# Mutating an antibody Fv against a Micromonospora DUF4367 protein

The target, a DUF4367 domain-containing protein from Micromonospora: MPSPLPSQRPASLDEAQRHVRFPIRVPAALGAPEQVLVADPDGTGTYRVATLLYRGGALRLDAFDGRLDPVFHKQIGGPGVEWVTVDGDFAVWIGGPHELAYVDRAGVERVETARLAAATLIWEDAGVSYRLEGHLTRDAAVRIAASLG

The starting Fv: VH: DVQLQESGPSLVKPSQTLSLTCSVTGDRRRRMDISWIRKFPGNRLEYMGYVLYDGSTYYNPSLKSRISITRDTSKNQYYLDLNSVTTEDTATYYCANRNLVYWGQGTLVTVSA VL: DIVLTQSPATLSVTPGNSVSLSCRASQSVDYDLHWYQQKSHESPRLLIKFANSRDSGIPSRFSGSGSGTDFTLSINSVETEDFGMYFCQQSYTYNYTFGGGTKLEIK

Co-folded model of the target and the binder:
């Protein structure tokens, strides 16, 4: 079974931004989130994950402070995975449960999972790994990702 | 639409520094990672390195002592400097994004006395 | 460095026929192998990413296969606009490398 995300707590967007060390980016195609979550900090007190929720929680955008791990590409390969581009960056489209592996700012490999049984787009932008998960077509997911602020 | 365009001198003398600019337009985010690639006579392509959004770089080890890739976020421009050139540096130079999906049109640089 | 060896160096074909181009890596690159087309006086154009995924807007007559060390680009029913150079490129390491190219020309 994939591991769940760390415990997350509601926060305002401004409060979440003060906790994380990366700019929290909002996709223009979705606008202001209905709810923002911040994951509990790690053992060094560092906040690494912010989540934007839409559509009553059925659509979520997770942001992880770190670059996609090359091992992630190997773990994801195979049937049911599609490679697409978001503004020239490679991205992965997946139809089911998966893990996200990234390398944080300190060079530590992190593995995170989401438990929604929904289609997911995974990409990286400016050192942040993203997971957009929900009932979306591939083209809609790419459009939302390309609208990231 | 995202467009990349190289500019700079077409002729450089040996021992001088080759300096090129990549101008990026149409990228709403203005945080693109940029790579430089060159194509030698005879169709051999060589990856030269990149600069990321945060200014961090990677350089091809074969060029490491001579190469510098930098960016100017206010102009959305990216720069390649290659020091101490020889005639073997004659090539068409391209800028591209990190994953080599968007490419500039290329600029031929001849190194000749 | 990971060496990519393309064969054949030149491939002559009559339009309408199908061809296959080979790229062999000196060590495994898993699926991190991409194919580019470059016509005279143009920039490289991405055709296939991650061994078998056509880029947006690429005609379905182009397909890719393989993994590890052996990769193939197939062009079904070659059209006159397809003539030019084809390169493979690996992104398995940060020091990307390219194959020497295959020239596709009219017979």
């Amino acid at each position: 079974m994939p591991s769940p995300l760390p415990s997350q707590r509601p926060a305002s967007l401004d409060e979440a931004q003060r906790h994380v060390r990366f700019p929290i980016r909002v996709p223009a195609a979705l606008g202001a989130p209905e709810q923002v979550l911040v994951a509990d900090p790690d053992g060094t007190g560092t906040y690494r994950v912010a989540t934007l929720l839409y559509r009553g929680g059925a659509l979520r955008l997770d942001a992880f402070d770190g670059r996609l791990d090359p091992v992630f590409h190997k773990q994801i390969g195979g049937p049911g995975v599609e490679w697409v581009t978001v503004d020239g960056d490679f991205a992965v489209w997946i139809g089911g449960p998966h893990e996200l592996a990234y390398v944080d700012r300190a060079g530590v490999e992190r593995v995170e999972t989401a438990r929604l049984a929904a289609a997911t787009l995974i990409w990286e932008d400016a050192g942040v790994s993203y997971r957009l998960e929900g009932h979306l077509t591939r083209d809609a997911a790419v459009r939302i990702a390309a609208s990231l602020g | 639409d995202v467009q990349l365009q190289e500019s700079g001198p077409s002729l450089v003398k040996p021992s001088q520094t080759l300096s090129l600019t990549c101008s990026v337009t149409g990228d709403r985010r203005r945080r693109m990672d940029i790579s430089w690639i060159r194509k030698f006579p005879g169709n051999r392509l060589e990856y030269m390195g990149y600069v990321l959004y945060d200014g961090s770089t990677y350089y091809n080890p074969s060029l490491k002592s001579r190469i510098s890739i930098t960016r100017d976020t206010s102009k959305n421009q990216y720069y390649l400097d290659l020091n101490s050139v020889t005639t073997e540096d004659t090539a068409t130079y391209y800028c591209a994004n990190r994953n080599l999906v968007y490419w500039g049109q290329g600029t031929l640089v001849t190194v000749s006395a | 460095d990971i060496v990519l060896t393309q064969s054949p160096a030149t491939l002559s074909v009559t339009p309408g026929n199908s061809v296959s181009l080979s790229c062999r890596a000196s060590q495994s690159v898993d699926y991190d192998l991409h194919w580019y087309q470059q016509k005279s006086h143009e920039s490289p154009r991405l055709l296939i990413k991650f061994a078998n995924s056509r880029d947006s807007g690429i005609p379905s007559r182009f397909s890719g296969s393989g993994s590890g060390t052996d990769f193939t680009l197939s062009i079904n029913s070659v059209e006159t606009e397809d003539f030019g150079m084809y390169f493979c490129q690996q992104s398995y390491t940060y020091n990307y490398t390219f194959g020497g190219g295959t020239k596709l020309e009219i017979k």

The site combined a hydrophobic patch at W83 and F90 with an acidic cluster of D87, D89 and D125, and also took in the basic R25 and R67. The binder's CDR-H1 arginines faced the acids, CDR-H3 lay along G88 and F90, and the light chain covered the patch.

Binder residues carry H: or L: for heavy or light chain, and target residues have no prefix; numbering is sequential along each chain. All structures and binding effects here were computed, and none was measured. Each design was compared with the incumbent, the best up to that point.

## Design 1: H:R29K/L:Y31N

H:R29 formed salt bridges with D87, D89 and D125, while L:Y31 had no regular partner. The pair, it seemed, left predicted affinity much lower, and was dropped. The lysine only grazed R25 and L148, the asparagine brushed W83, and H:R31 lost its bridge to D125. Lysine keeps the charge but may have lacked the guanidinium's ability to span several carboxylates.

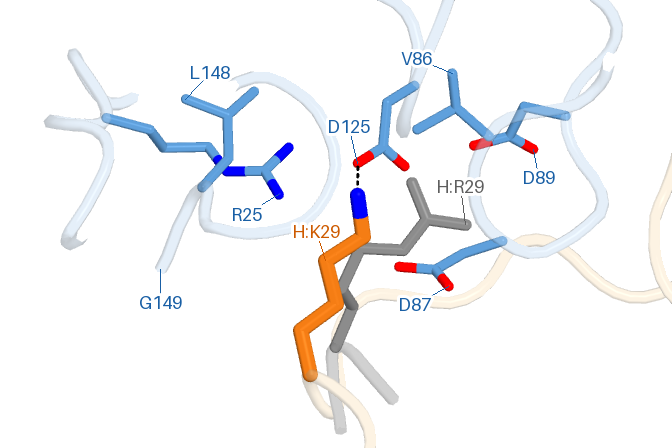
H:R29K near D87, D89 and D125, with the old side chain gray, the new one orange and target residues blue. Throughout, dashed lines are the polar contacts of just the one model drawn; some don't hold up in repeat predictions, and the text doesn't count them.

## Design 2: H:R29K/H:V101R

The same lysine replaced the acid-bridging arginine, and H:V101, which rested on G88 and F90, became arginine. This was predicted to be a much worse binder and was discarded. The model could not place the Fv reliably. Lost salt bridges or a bulky charge beside F90 could each have contributed.

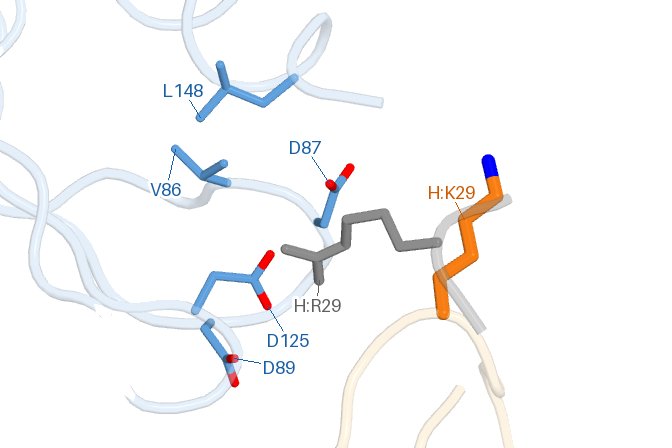
H:R29K with V86, D87, D89, D125 and L148.

## Design 3: H:R98H/L:F50M

H:R98 sat near the like-charged R67, and L:F50 lay against W83 and F90. Carrying both mutations, the modelled complex appeared about as stable as the incumbent, which stayed. Histidine made no lasting contact, and methionine still met both rings, suggesting that a flexible hydrophobe could stand in for phenylalanine.

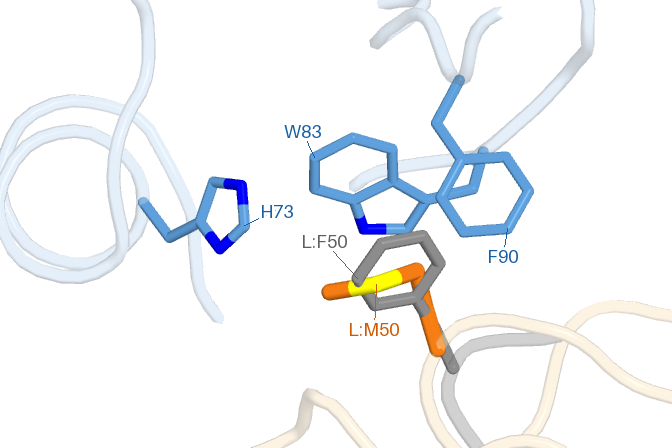
L:F50M with H73, W83 and F90.

## Design 4: H:L52D/H:N99I

H:L52 had no consistent contact, whereas H:N99 leaned on F90 and hydrogen-bonded to its backbone. Predicted affinity fell steeply, and neither mutation was kept. No dependable binding mode emerged. Isoleucine's side chain cannot hydrogen-bond, which may have mattered, although the added aspartate could also have hurt.

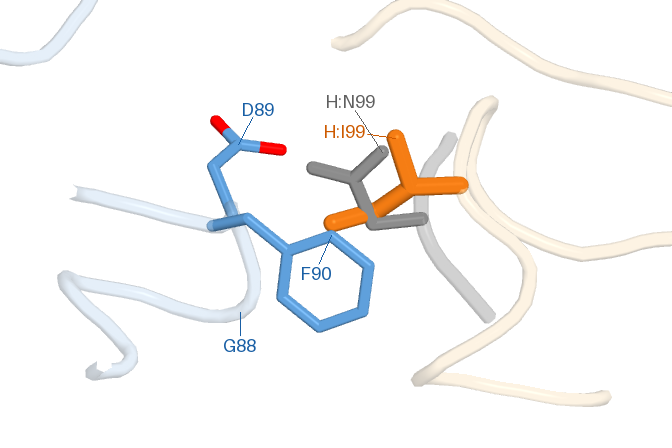
H:N99I with G88, D89 and F90.

## Design 5: H:R31Y/L:F50L

H:R31 bridged to D125, bonded to the G149 backbone and lay against R25 despite their shared charge; L:F50 covered W83 and F90. The prediction was for a far weaker binder, so the incumbent held. The docking was uncertain. I suspect the missing charge at D125, but the leucine was never tested alone.

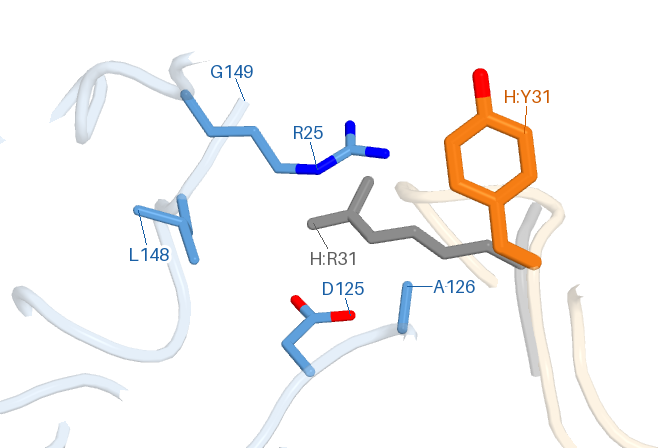
H:R31Y laid onto the incumbent's pose, with R25, D125 and G149.

## Design 6: L:S91A/L:Y94K

Neither L:S91 nor L:Y94, both in CDR-L3, held a contact with the target. With these mutations the computed complex appeared more stable, and this design became the incumbent. The new residues made no persistent contact either, so direct interactions did not explain the gain.

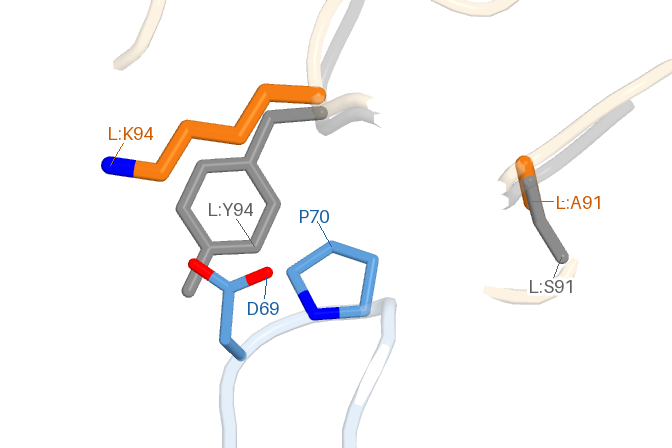
L:S91A and L:Y94K with D69 and P70.

## Design 7: H:Y102F/L:K49R

In the new incumbent, H:Y102 lay on D87 and G88 and bonded to the G88 backbone. The framework residue L:K49 ran along W83, V84, T85 and F90, bonding to the W83 backbone. Mutating both left predicted affinity far lower, and they were rejected. Phenylalanine kept the packing without the hydrogen bond. Arginine kept its bond but stopped packing against W83 and T85, and L:S53 lost its bond to W83. Even conservative changes apparently disturbed a close fit.

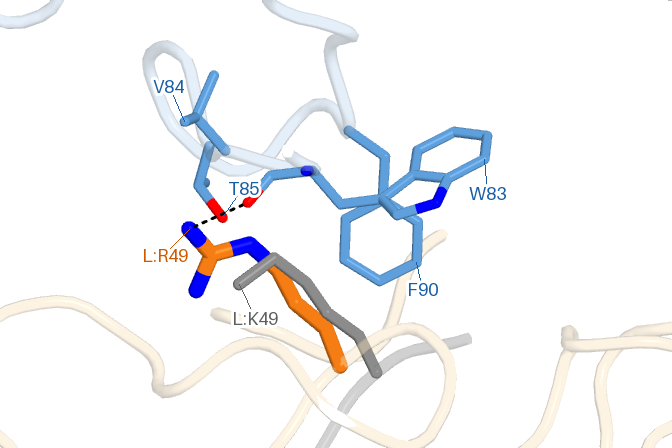
L:K49R with W83, V84, T85 and F90.

## Design 8: H:Y53F/L:D30S

H:Y53 covered A126 and G127 and bonded to the A126 backbone; L:D30 by now had no stable partner. The change was predicted to be roughly neutral and was not adopted. Phenylalanine only skimmed A126, and serine stayed free. H:R29 traded backbone bonds to A145 and A146 for a bridge to D89, and H:R98 reached E124, perhaps offsetting the losses.

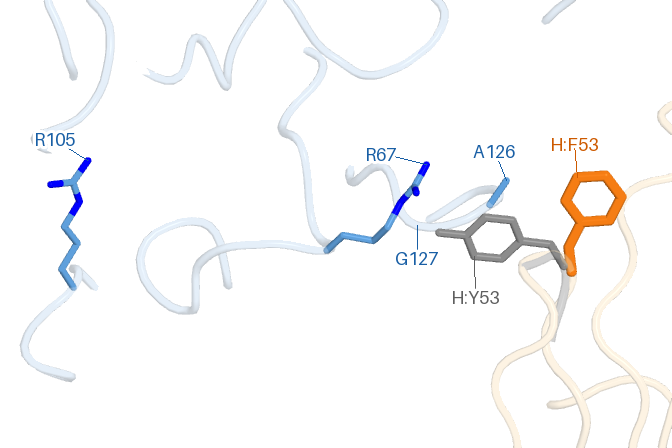
H:Y53F with R67, A126 and G127.

## Design 9: H:L52F/H:R98N

Neither H:L52 nor H:R98 engaged the target consistently in the incumbent. Carrying the pair, the modelled complex looked far less stable, and the incumbent remained. The Fv found no well-defined position, and the contacts offered no explanation.

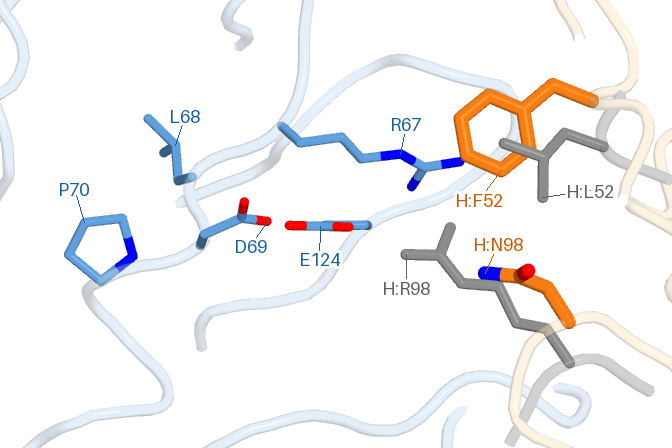
H:L52F and H:R98N with R67, D69 and E124.

## Design 10: H:L52F/L:F50W

The unengaged H:L52 again became phenylalanine, while L:F50, on W83 and F90, grew to tryptophan. Predicted affinity came out lower, and the pair was set aside. H:F52 found no partner, and tryptophan met the same rings, possibly fitting them less well. Since H:L52F allowed a defined complex here, H:R98N may have contributed to the previous result.

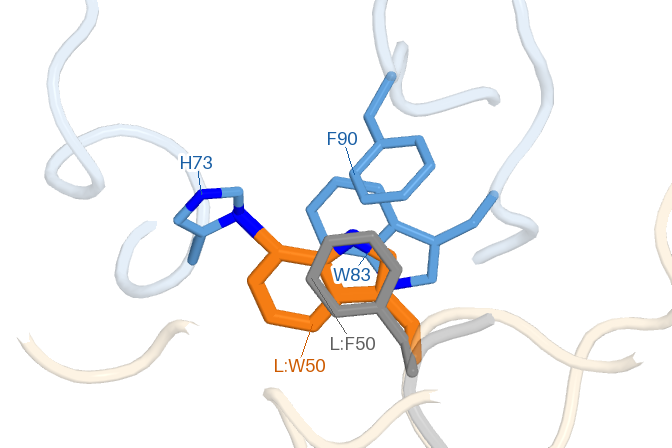
L:F50W with H73, W83 and F90.

## Design 11: H:R29S/L:Y92N

H:R29 bridged to D87 and D125 and bonded to the backbone of A145 and A146; L:Y92 had no settled contact. This was probably a worse binder, by prediction, and was not kept. Neither new residue engaged the target, H:R28 and H:Y102 lost backbone bonds, and H:R30 approached the like-charged R25. As with lysine, the result was consistent with a preference for arginine at H:29.

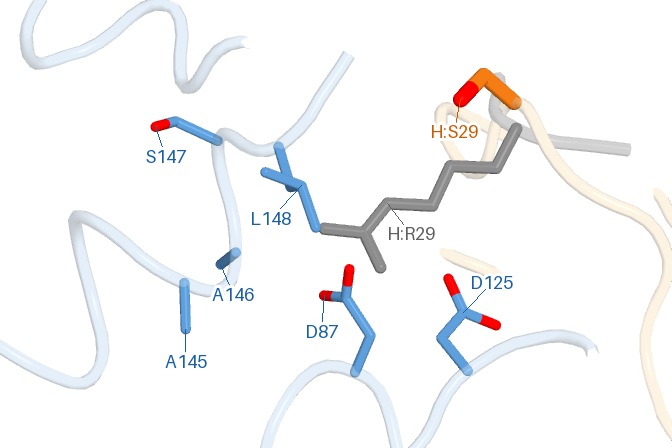
H:R29S with D87, D125, A145 and A146.

## Design 12: H:R98S/L:F50Y

H:R98 lacked a steady partner, and L:F50 sat on W83 and F90. With both replaced, the computed complex appeared much less stable, and the incumbent stood. Serine brushed D89, and tyrosine kept the ring contacts. H:D33 gained a bridge to R67, but L:K49 lost its W83 bond and T85 packing, and H:Y53 left G127. The added hydroxyl may have disturbed the patch, or H:R98 may have mattered indirectly.

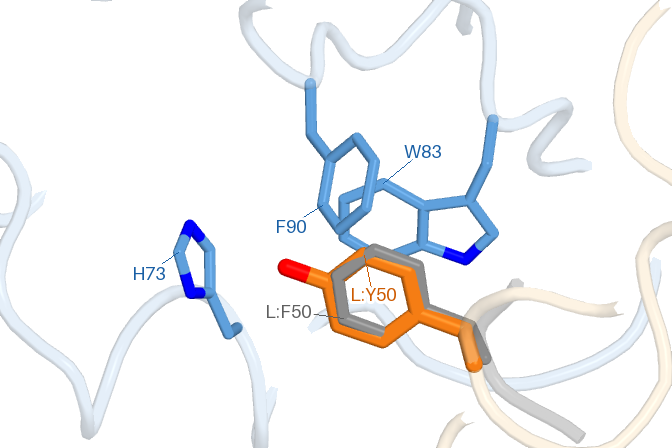
L:F50Y with H73, W83 and F90.

## Design 13: H:L52P/H:N97T

H:L52 had no lasting contact, and H:N97 bonded to the G88 backbone. The mutations seemed to lower predicted affinity and were dropped. Threonine preserved that bond and proline grazed R67, but H:R29 and H:Y102 lost their backbone bonds. Proline or the branched threonine may have altered the loops' shape.

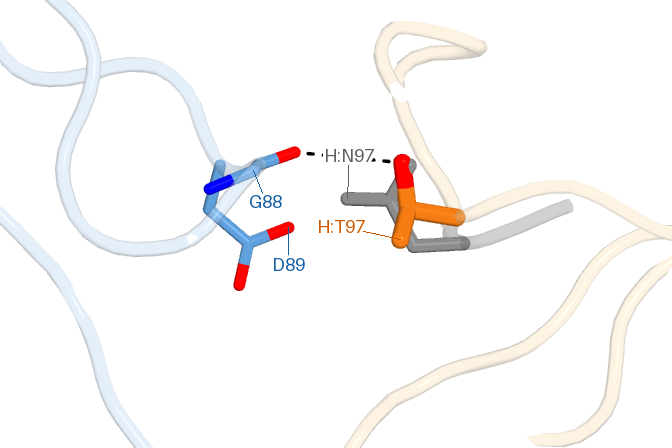
H:N97T with G88 and D89.

## Design 14: H:N99L/H:Y102L

H:N99 and H:Y102 packed along the stretch from D87 to F90, bonding to the backbone at F90 and G88 respectively. The double leucine was predicted to bind far worse and was discarded. No trustworthy arrangement was found. As in designs 4 and 7, removing polar groups from CDR-H3 plausibly weakened its hold on the target backbone.

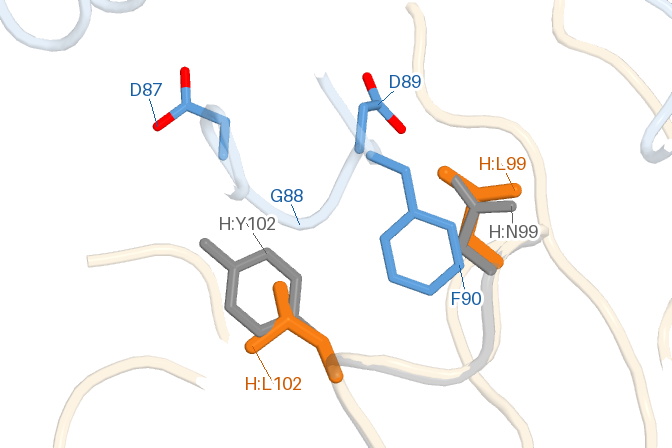
H:N99L and H:Y102L laid onto the incumbent's pose, with D87, G88, D89 and F90.

## Design 15: H:M32R/H:D54E

Neither H:M32 in CDR-H1 nor H:D54 in CDR-H2 had a regular target partner. Carrying both mutations, the modelled complex appeared more stable, and this design became the incumbent. H:R32 bridged to D87 and bonded to its backbone, while H:E54, a methylene longer than aspartate, bridged to R67. H:R29 switched from D87 to D89 and released A145 and A146, H:R31 gained a bond to the L148 backbone, and H:D27 came near the like-charged D87. Better charge pairing probably outweighed the costs, though neither mutation could be credited alone.

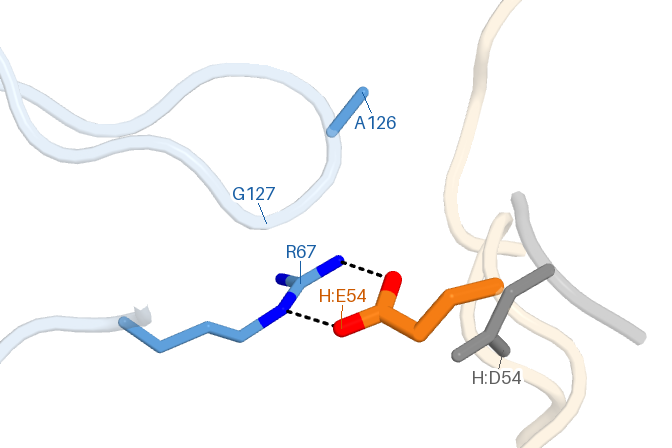
H:D54E with R67, A126 and G127.

## Design 16: H:R32Y/L:Y31N

H:R32 held D87 by side chain and backbone, while L:Y31 remained unengaged. Replacing them left predicted affinity much lower, and the incumbent was retained. Tyrosine merely brushed D87, as asparagine did W83. The Fv shifted: H:R30 took over D87, H:R29 lost D89 and D125, and H:D33 approached the acidic D125. Removing the arginine probably unsettled the charge network, although L:Y31N also featured in the large loss of design 1.

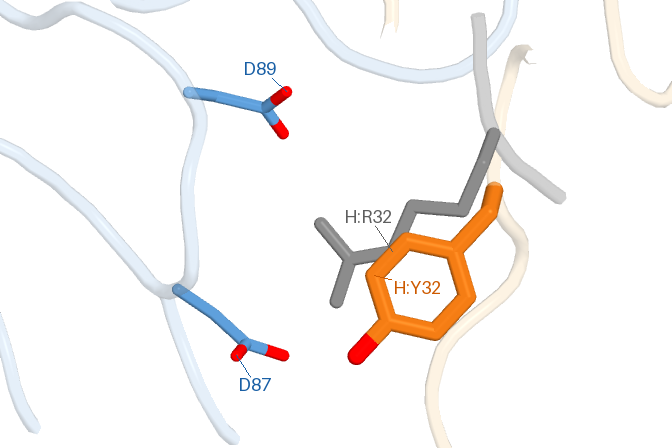
H:R32Y with D87 and D89.

## The resulting Fv and the target's preferences

Design 15 was best overall, carrying H:M32R/H:D54E/L:S91A/L:Y94K. It was predicted to bind far better than the start, with a confidently modelled interface.

Its sequence: VH: DVQLQESGPSLVKPSQTLSLTCSVTGDRRRRRDISWIRKFPGNRLEYMGYVLYEGSTYYNPSLKSRISITRDTSKNQYYLDLNSVTTEDTATYYCANRNLVYWGQGTLVTVSA VL: DIVLTQSPATLSVTPGNSVSLSCRASQSVDYDLHWYQQKSHESPRLLIKFANSRDSGIPSRFSGSGSGTDFTLSINSVETEDFGMYFCQQAYTKNYTFGGGTKLEIK

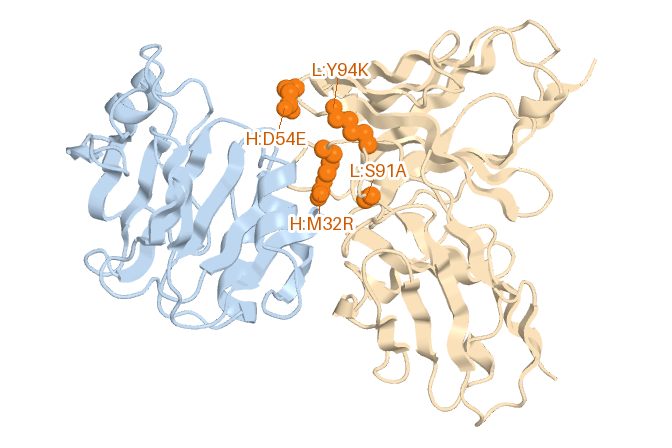
The whole final complex, with the target pale blue, the binder pale orange and side chains that differ from the start as orange spheres.

Because mutations came in pairs, single-position preferences remain inferences. The predictions favored arginines at H:29, H:31 and H:32 against D87, D89 and D125, with glutamate at H:54 reaching R67. Along D87 to F90, they favored hydrogen-bonding side chains at H:N97, H:N99 and H:Y102, beside the small hydrophobic H:V101. Over W83 and F90, they favored lysine at L:49 and phenylalanine or methionine at L:50. L:S91A/L:Y94K helped for no reason visible in their contacts.

On this evidence, the changes to avoid were replacing those CDR-H1 arginines, even with lysine at H:29, making the polar CDR-H3 contacts hydrophobic, putting a long charged side chain at H:101, and enlarging L:49 or L:50.